# Mutating a helical minibinder against a transcriptional repressor

The binder covered a largely helical surface of its target, a transcriptional repressor from Actinomycetota. Several arginines lay on this surface, alongside hydroxyl-bearing, acidic and hydrophobic side chains.

The target sequence, possibly a single domain, was: MTESIKSPQELQAQLRRRGLRLTAQREVVFAAVNELRHATPEQILNAVAEEMPGITLSTVYRVLDVLEQLGLVTHAHMGHAPMTYHAVDEHRHMHVVCEGCGAIESVDAATAEEFARTLSDVTGYDVDVTHMAIAGRCRSCASRSKA

The 94-residue binder began as: SANRAGSFDEFEKFFYAEEKKVYAEARELAKVIKAKGADEAKVEALWQELEKRLDAILDNLIALYKAGKITEATFWEYRDKVKKLQQEMDKAYQ

A model of the two together, with the target as the first chain:
Amino acid sequence: MTESIKSPQELQAQLRRRGLRLTAQREVVFAAVNELRHATPEQILNAVAEEMPGITLSTVYRVLDVLEQLGLVTHAHMGHAPMTYHAVDEHRHMHVVCEGCGAIESVDAATAEEFARTLSDVTGYDVDVTHMAIAGRCRSCASRSKA
Amino acid sequence: SANRAGSFDEFEKFFYAEEKKVYAEARELAKVIKAKGADEAKVEALWQELEKRLDAILDNLIALYKAGKITEATFWEYRDKVKKLQQEMDKAYQ
Repeated sequence: MTESIKSPQELQAQLRRRGLRLTAQREVVFAAVNELRHATPEQILNAVAEEMPGITLSTVYRVLDVLEQLGLVTHAHMGHAPMTYHAVDEHRHMHVVCEGCGAIESVDAATAEEFARTLSDVTGYDVDVTHMAIAGRCRSCASRSKA
Repeated sequence: SANRAGSFDEFEKFFYAEEKKVYAEARELAKVIKAKGADEAKVEALWQELEKRLDAILDNLIALYKAGKITEATFWEYRDKVKKLQQEMDKAYQ
């Protein structure tokens, strides 16, 4: 059971540990981030709006900032695609994003082990592929680009 | 605010005016929380007022960004400034 499940109880515990308020907005946004896996703030807003009519995009941004400060979510900047948020996962992942349709694939970081090692050798950096997104074209978009 | 800022210059003036109010209200929040027999209704009211100010700042910032009137770098810069204001409010509550 290595899938990222950040239960409401874990959120509550993390907030209480830091002396922060548990609010319905924080609960529903965190649940939406976990459900969507990789989402823009607007996608998160759309997902929570049925449960919390009246929630605004600004509230979503502010809640995401609090959750990120707690280490429960993080963001990734994916080439030309809008910035997305996802739950912090003990299972290390990197991302491949389709520039054609915006699809995001999460790939186990071990898949990029040789790539990361090569970059480290060349640059001298301790490369962290889990904070990267690699742009590409999915199979469907690639087959359409022959025009 | 009731109206969105039409330019970054207007937003900057609005931001710094609201920033002053956030610091003042966070200081008041800390004082009310520290007082013996803390008034929970007053704590809640101050907290909600602070949240409304931060949300109003973000509403304006997001609107400028969506309209293409600021760069992504400027958007992140002011997101970071709002994060610091949230931290000040959280410190007062703790």

All structures were computed, and each effect came from comparing predicted interfaces, with nothing measured.

Binder helix 2 ran past target S58, T59 and R62, while helix 3 crossed target Y61 and D65 toward the loop holding target L20 and R21. Each step mutated the template, meaning the best design so far, and only improvements were carried forward. Residues belong to the binder unless marked as the target's.

## Step 1: Q86->R and Y93->K

With Q86->R and Y93->K, the complex was predicted to form far less readily. Q86 had rested on target V66 and Y93 on target R21, but the variant could not be placed reliably. Added positive charge may have been repelled by the target's arginines.

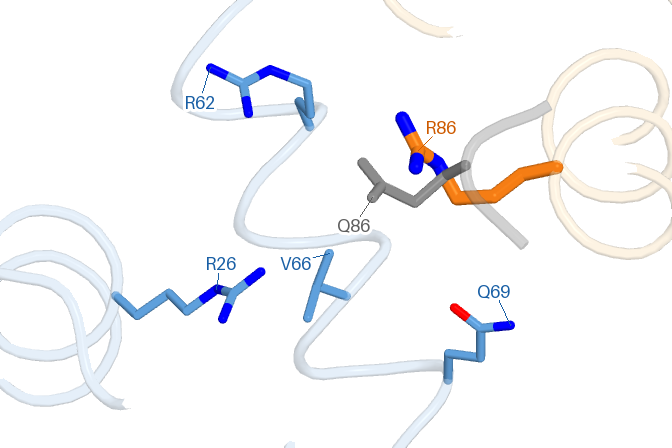
Q86->R is shown with the old side chain in gray, the new in orange, and target R26, R62, V66 and Q69 in blue. These views use one predicted model apiece and draw its polar contacts as dashes; some don't hold up in repeat predictions, and the text doesn't count them.

## Step 2: D55->Q and Q86->W

The variant with D55->Q and Q86->W came out far behind the template in prediction. D55 had hydrogen-bonded to target T59 and formed a salt bridge with target R62. No trustworthy arrangement emerged. Tryptophan may have been too bulky beside target V66, although either mutation could have been responsible.

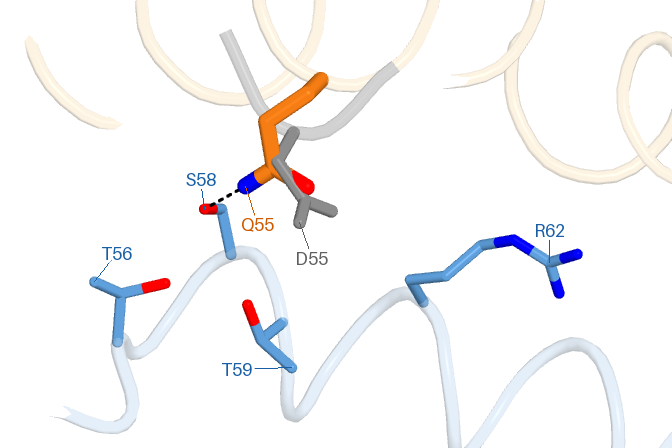
D55->Q is shown beside target T56, S58, T59 and R62.

## Step 3: L54->E and D55->V

Following L54->E and D55->V, the binder was expected to bind more weakly. Both original residues had touched target R62, and the new binding geometry was uncertain. Glutamate offered less hydrophobic surface than leucine, and valine could not reproduce aspartate's polar contacts, so both plausibly contributed.

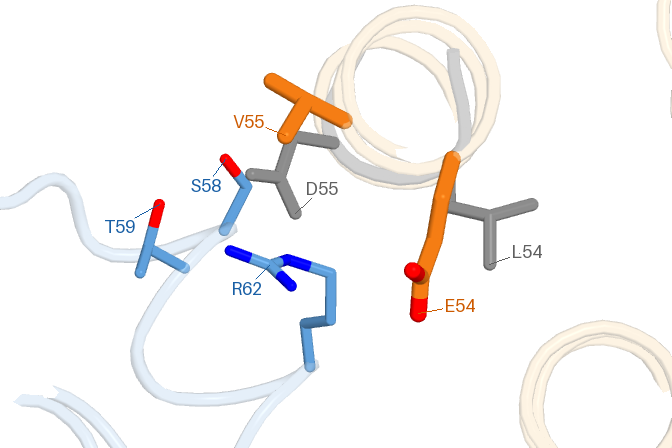
L54->E and D55->V appear with target S58, T59 and R62.

## Step 4: D55->E and K83->R

After D55->E and K83->R, the complex was predicted to form about as readily, so the template stayed. The longer E55 traded target T59 and R62 for packing and a hydrogen bond at target T56, while R83 lay against target D65 as lysine had. Elsewhere, W47 reached target T23 and R26, and E72 lost packing against target H77. These exchanges apparently balanced.

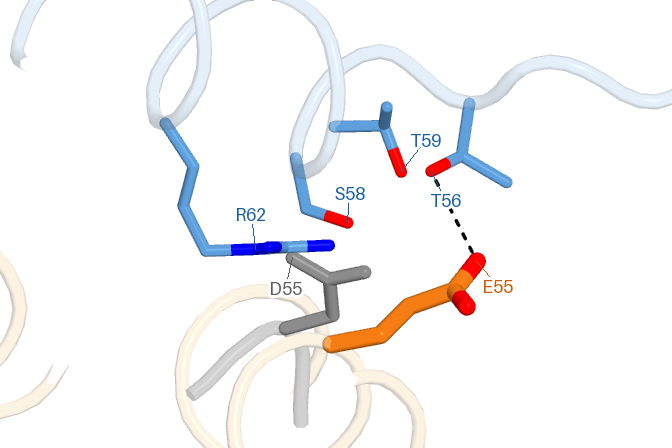
D55->E appears with target T56, S58, T59 and R62.

## Step 5: R79->Y

R79->Y came out roughly level with the template in the computed comparison. Arginine had leaned on target Y61, paired with target D65 and hydrogen-bonded to target Y85. Tyrosine lost that last contact but still packed against target Y61 and hydrogen-bonded to target D65, suggesting that the charge was dispensable.

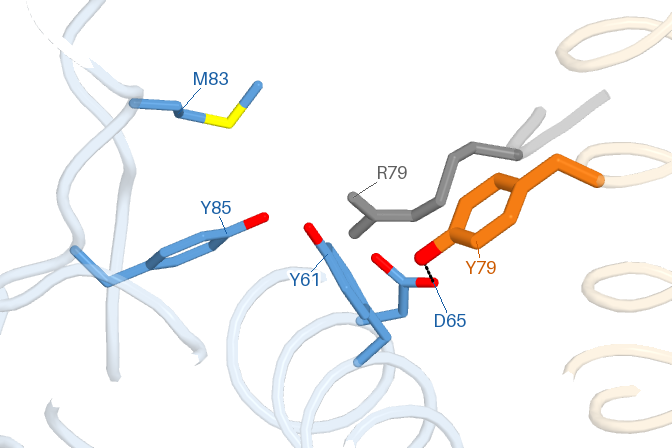
R79->Y is drawn with target Y61, D65, M83 and Y85.

## Step 6: L58->F and D90->E

Following L58->F and D90->E, predicted binding was about as strong as before. F58 kept leucine's contacts with target S58 and R62 and extended to target Y61. E90 stayed against target L20 and added a salt bridge to target R26. The extra contacts brought no evident advantage, and neither mutation was kept.

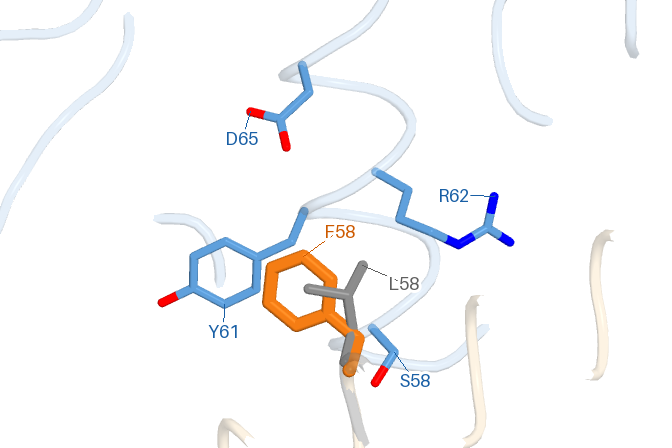
L58->F is shown with target S58, Y61, R62 and D65.

## Step 7: E72->Y and Q87->T

With E72->Y and Q87->T, the complex was expected to form about as readily as the template's. Tyrosine reproduced glutamate's packing and hydrogen bond at target H77, and position 87 only grazed target Q69 with either side chain. Little changed locally, consistent with the outcome.

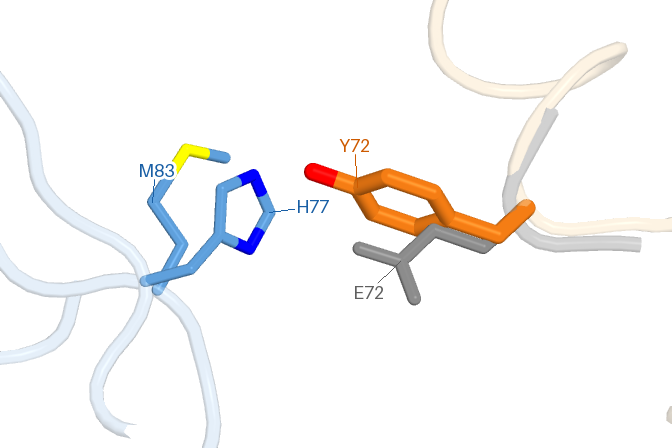
E72->Y appears beside target H77 and M83.

## Step 8: L58->D and D90->K

Prediction put L58->D with D90->K far behind the template. L58 had packed against target S58 and R62, and D90 against target L20, whereas the variant had no dependable placement. Aspartate removed hydrophobic surface from mid-interface, and lysine brought positive charge near target R26. Either could explain the decline.

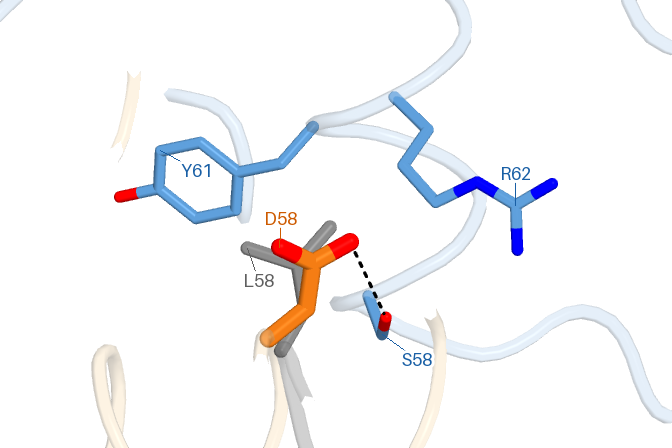
L58->D is drawn with target S58, Y61 and R62.

## Step 9: E51->S and F75->W

Following E51->S and F75->W, the binder was predicted to bind more strongly, and it became the template. Serine gave up glutamate's salt bridge to target R62 and scarcely reached that residue, while tryptophan set a larger ring system against target Y61, where phenylalanine had been.

Elsewhere, Q86 gained a hydrogen bond to target R62, D90 a salt bridge to target R26, and Y93 a backbone hydrogen bond with target R21, while E72 left target H77. Broader aromatic packing or a small resettling may have helped, but neither mutation was tried alone.

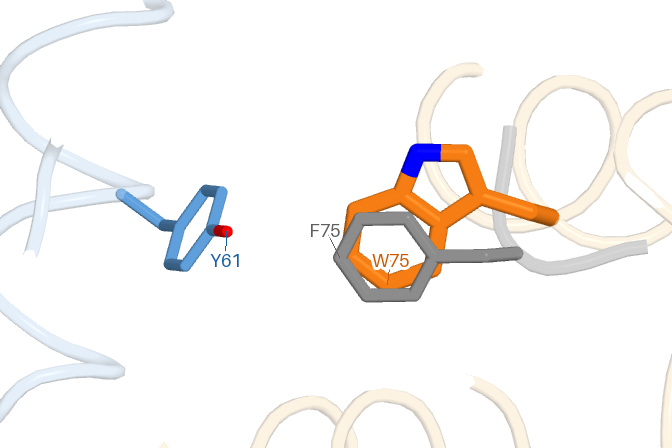
F75->W is shown beside target Y61.

## Step 10: I62->V and R79->M

With I62->V and R79->M in the new template, the complex was predicted to form far less readily. Both original residues had touched target Y61, and R79 had also paired with target D65. The variant's position was unresolved. Valine's shorter reach may have mattered, as may methionine's lack of the hydrogen-bond donor that arginine and tyrosine offered.

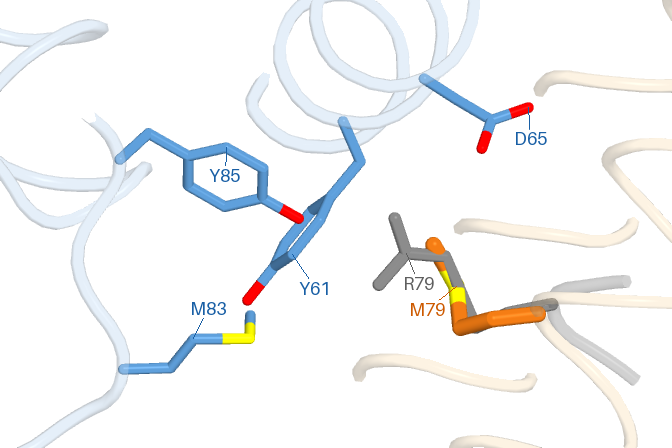
R79->M appears with target Y61, D65, M83 and Y85.

## Step 11: L54->F

L54->F alone fell far behind the template in prediction. Phenylalanine still met target R62, but D55 and D59 lost backbone hydrogen bonds with target S58, and the bond from Q86 moved to the backbone of target R62. The larger ring probably disturbed the surrounding polar network.

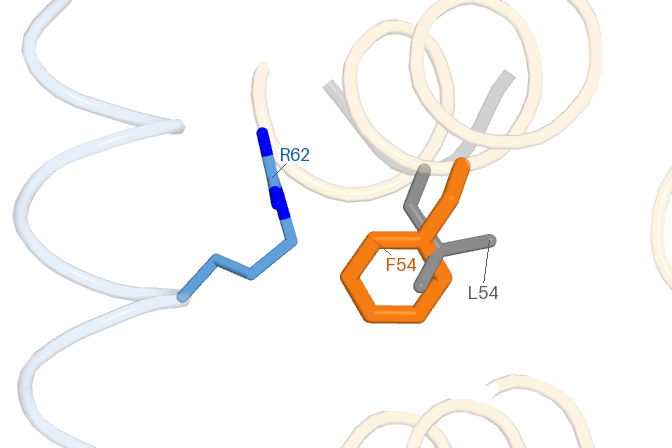
L54->F is drawn beside target R62.

## Step 12: D55->N

Following D55->N, modelled binding was stronger, and the mutation joined the template. Asparagine preserved the contacts with target S58 and T59 and replaced the salt bridge to target R62 with a hydrogen bond. E44 paired with target R21 and W47 settled against target R21 and R26, although Y93 lost its backbone hydrogen bond.

Aspartate's size and polarity thus seemed more useful than its charge. A neutral amide generally costs less to withdraw from water, which may explain the gain.

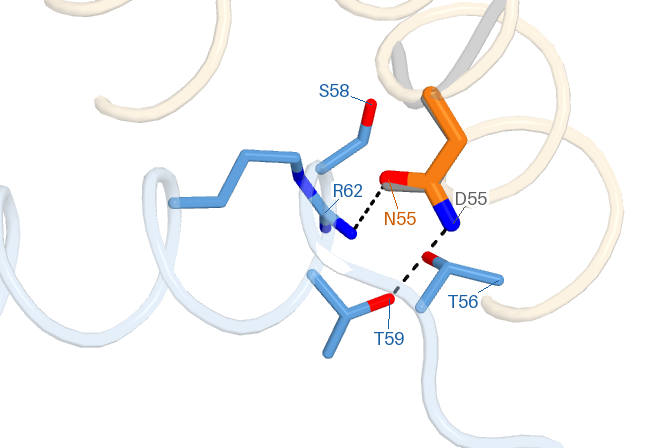
D55->N is shown with target T56, S58, T59 and R62.

## Step 13: V22->I

After V22->I, the complex was expected to form about as readily. Position 22, in helix 1, made no lasting target contact with either side chain. W47 lost its packing against target R21 and R26 without apparent cost, suggesting that those contacts were secondary.

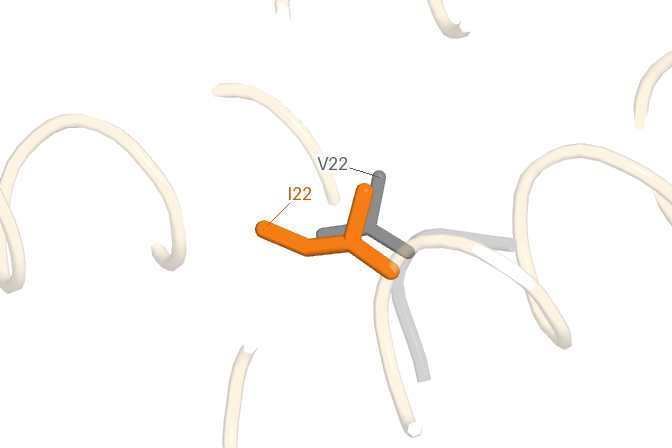
V22->I is shown with no target residue near enough to draw.

## Step 14: I62->V and D90->S

I62->V with D90->S came out far behind the template in the computed comparison. I62 had covered target L57 and Y61, while D90 had touched target L20 and paired with target R26. No reliable complex emerged. This was the second large decline involving I62->V, which cast suspicion on it, although serine's inability to form a salt bridge was also a plausible cause.

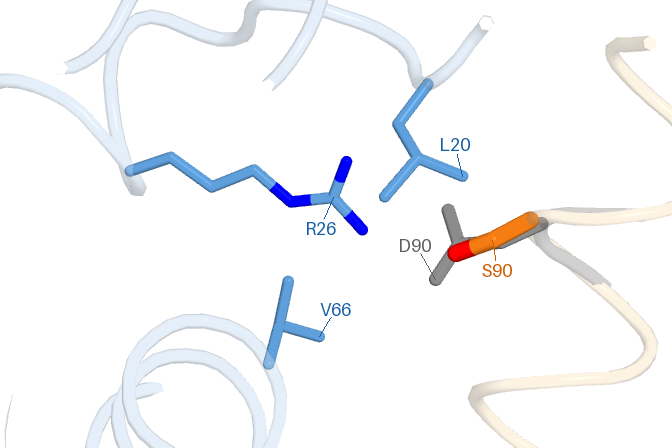
D90->S appears with target L20, R26 and V66, the variant overlaid on the earlier design's pose.

## Step 15: L54->S and Q94->Y

Following L54->S and Q94->Y, predicted binding was far weaker. Serine hardly reached target R62, where leucine had packed, and S51 and N55 lost hydrogen bonds with target R62 and S58, respectively. Terminal Y94 stayed against target G19 and reached target R21, but lacked glutamine's bond to the backbone of target R18. Given the earlier results at position 54, losing leucine was a likely contributor.

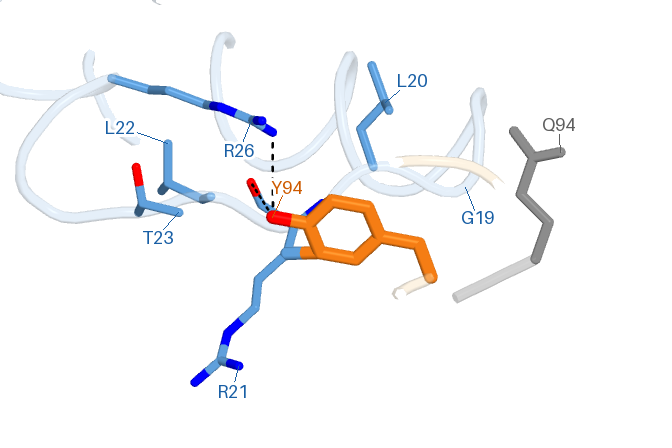
Q94->Y appears with target G19 through T23 and R26, the old binder overlaid on the new pose.

## Step 16: V22->I and A67->S

With V22->I and A67->S, the complex was predicted to form about as readily, and the template stayed. Neither position engaged the target consistently, before or after. W47 again lost its packing, and E44 its salt bridge to target R21, with little consequence.

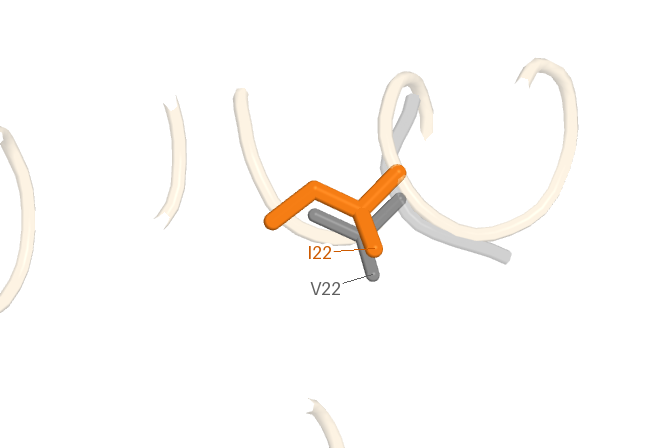
V22->I is drawn without target residues, none being close enough.

## The design carrying E51->S, D55->N and F75->W

The best design was the template from step 12, predicted to be far ahead of the start and to have a confidently modelled interface.

Its sequence was: SANRAGSFDEFEKFFYAEEKKVYAEARELAKVIKAKGADEAKVEALWQELSKRLNAILDNLIALYKAGKITEATWWEYRDKVKKLQQEMDKAYQ

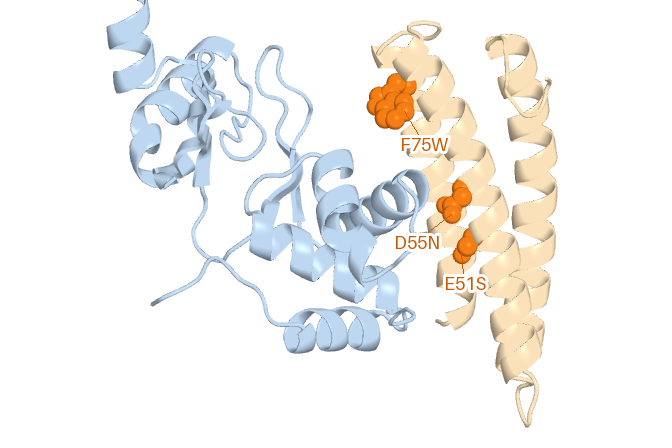
The whole complex shows the target in pale blue and the binder in pale orange, with S51, N55 and W75 as orange spheres.

## What this target wants from a binder

The predictions favored a close fit around target S58, T59 and R62. That meant leucine at 54, a compact neutral amide at 55, leucine or phenylalanine at 58, and hydrogen bonds from S51, D59 and Q86. Around target Y61 and D65, they favored isoleucine at 62, tryptophan at 75 (tried only together with S51), and a residue at 79 able both to pack and to donate a hydrogen bond. Near target L20 and R26, either acidic side chain suited position 90.

The clearest thing to avoid was phenylalanine at 54. Paired mutations argued less directly against polar residues at 54 or 58, a shorter side chain at 62, methionine at 79, bulk at 86, loss of the acid at 90, and added positive charge at 86, 90 or 93, near the target's arginines.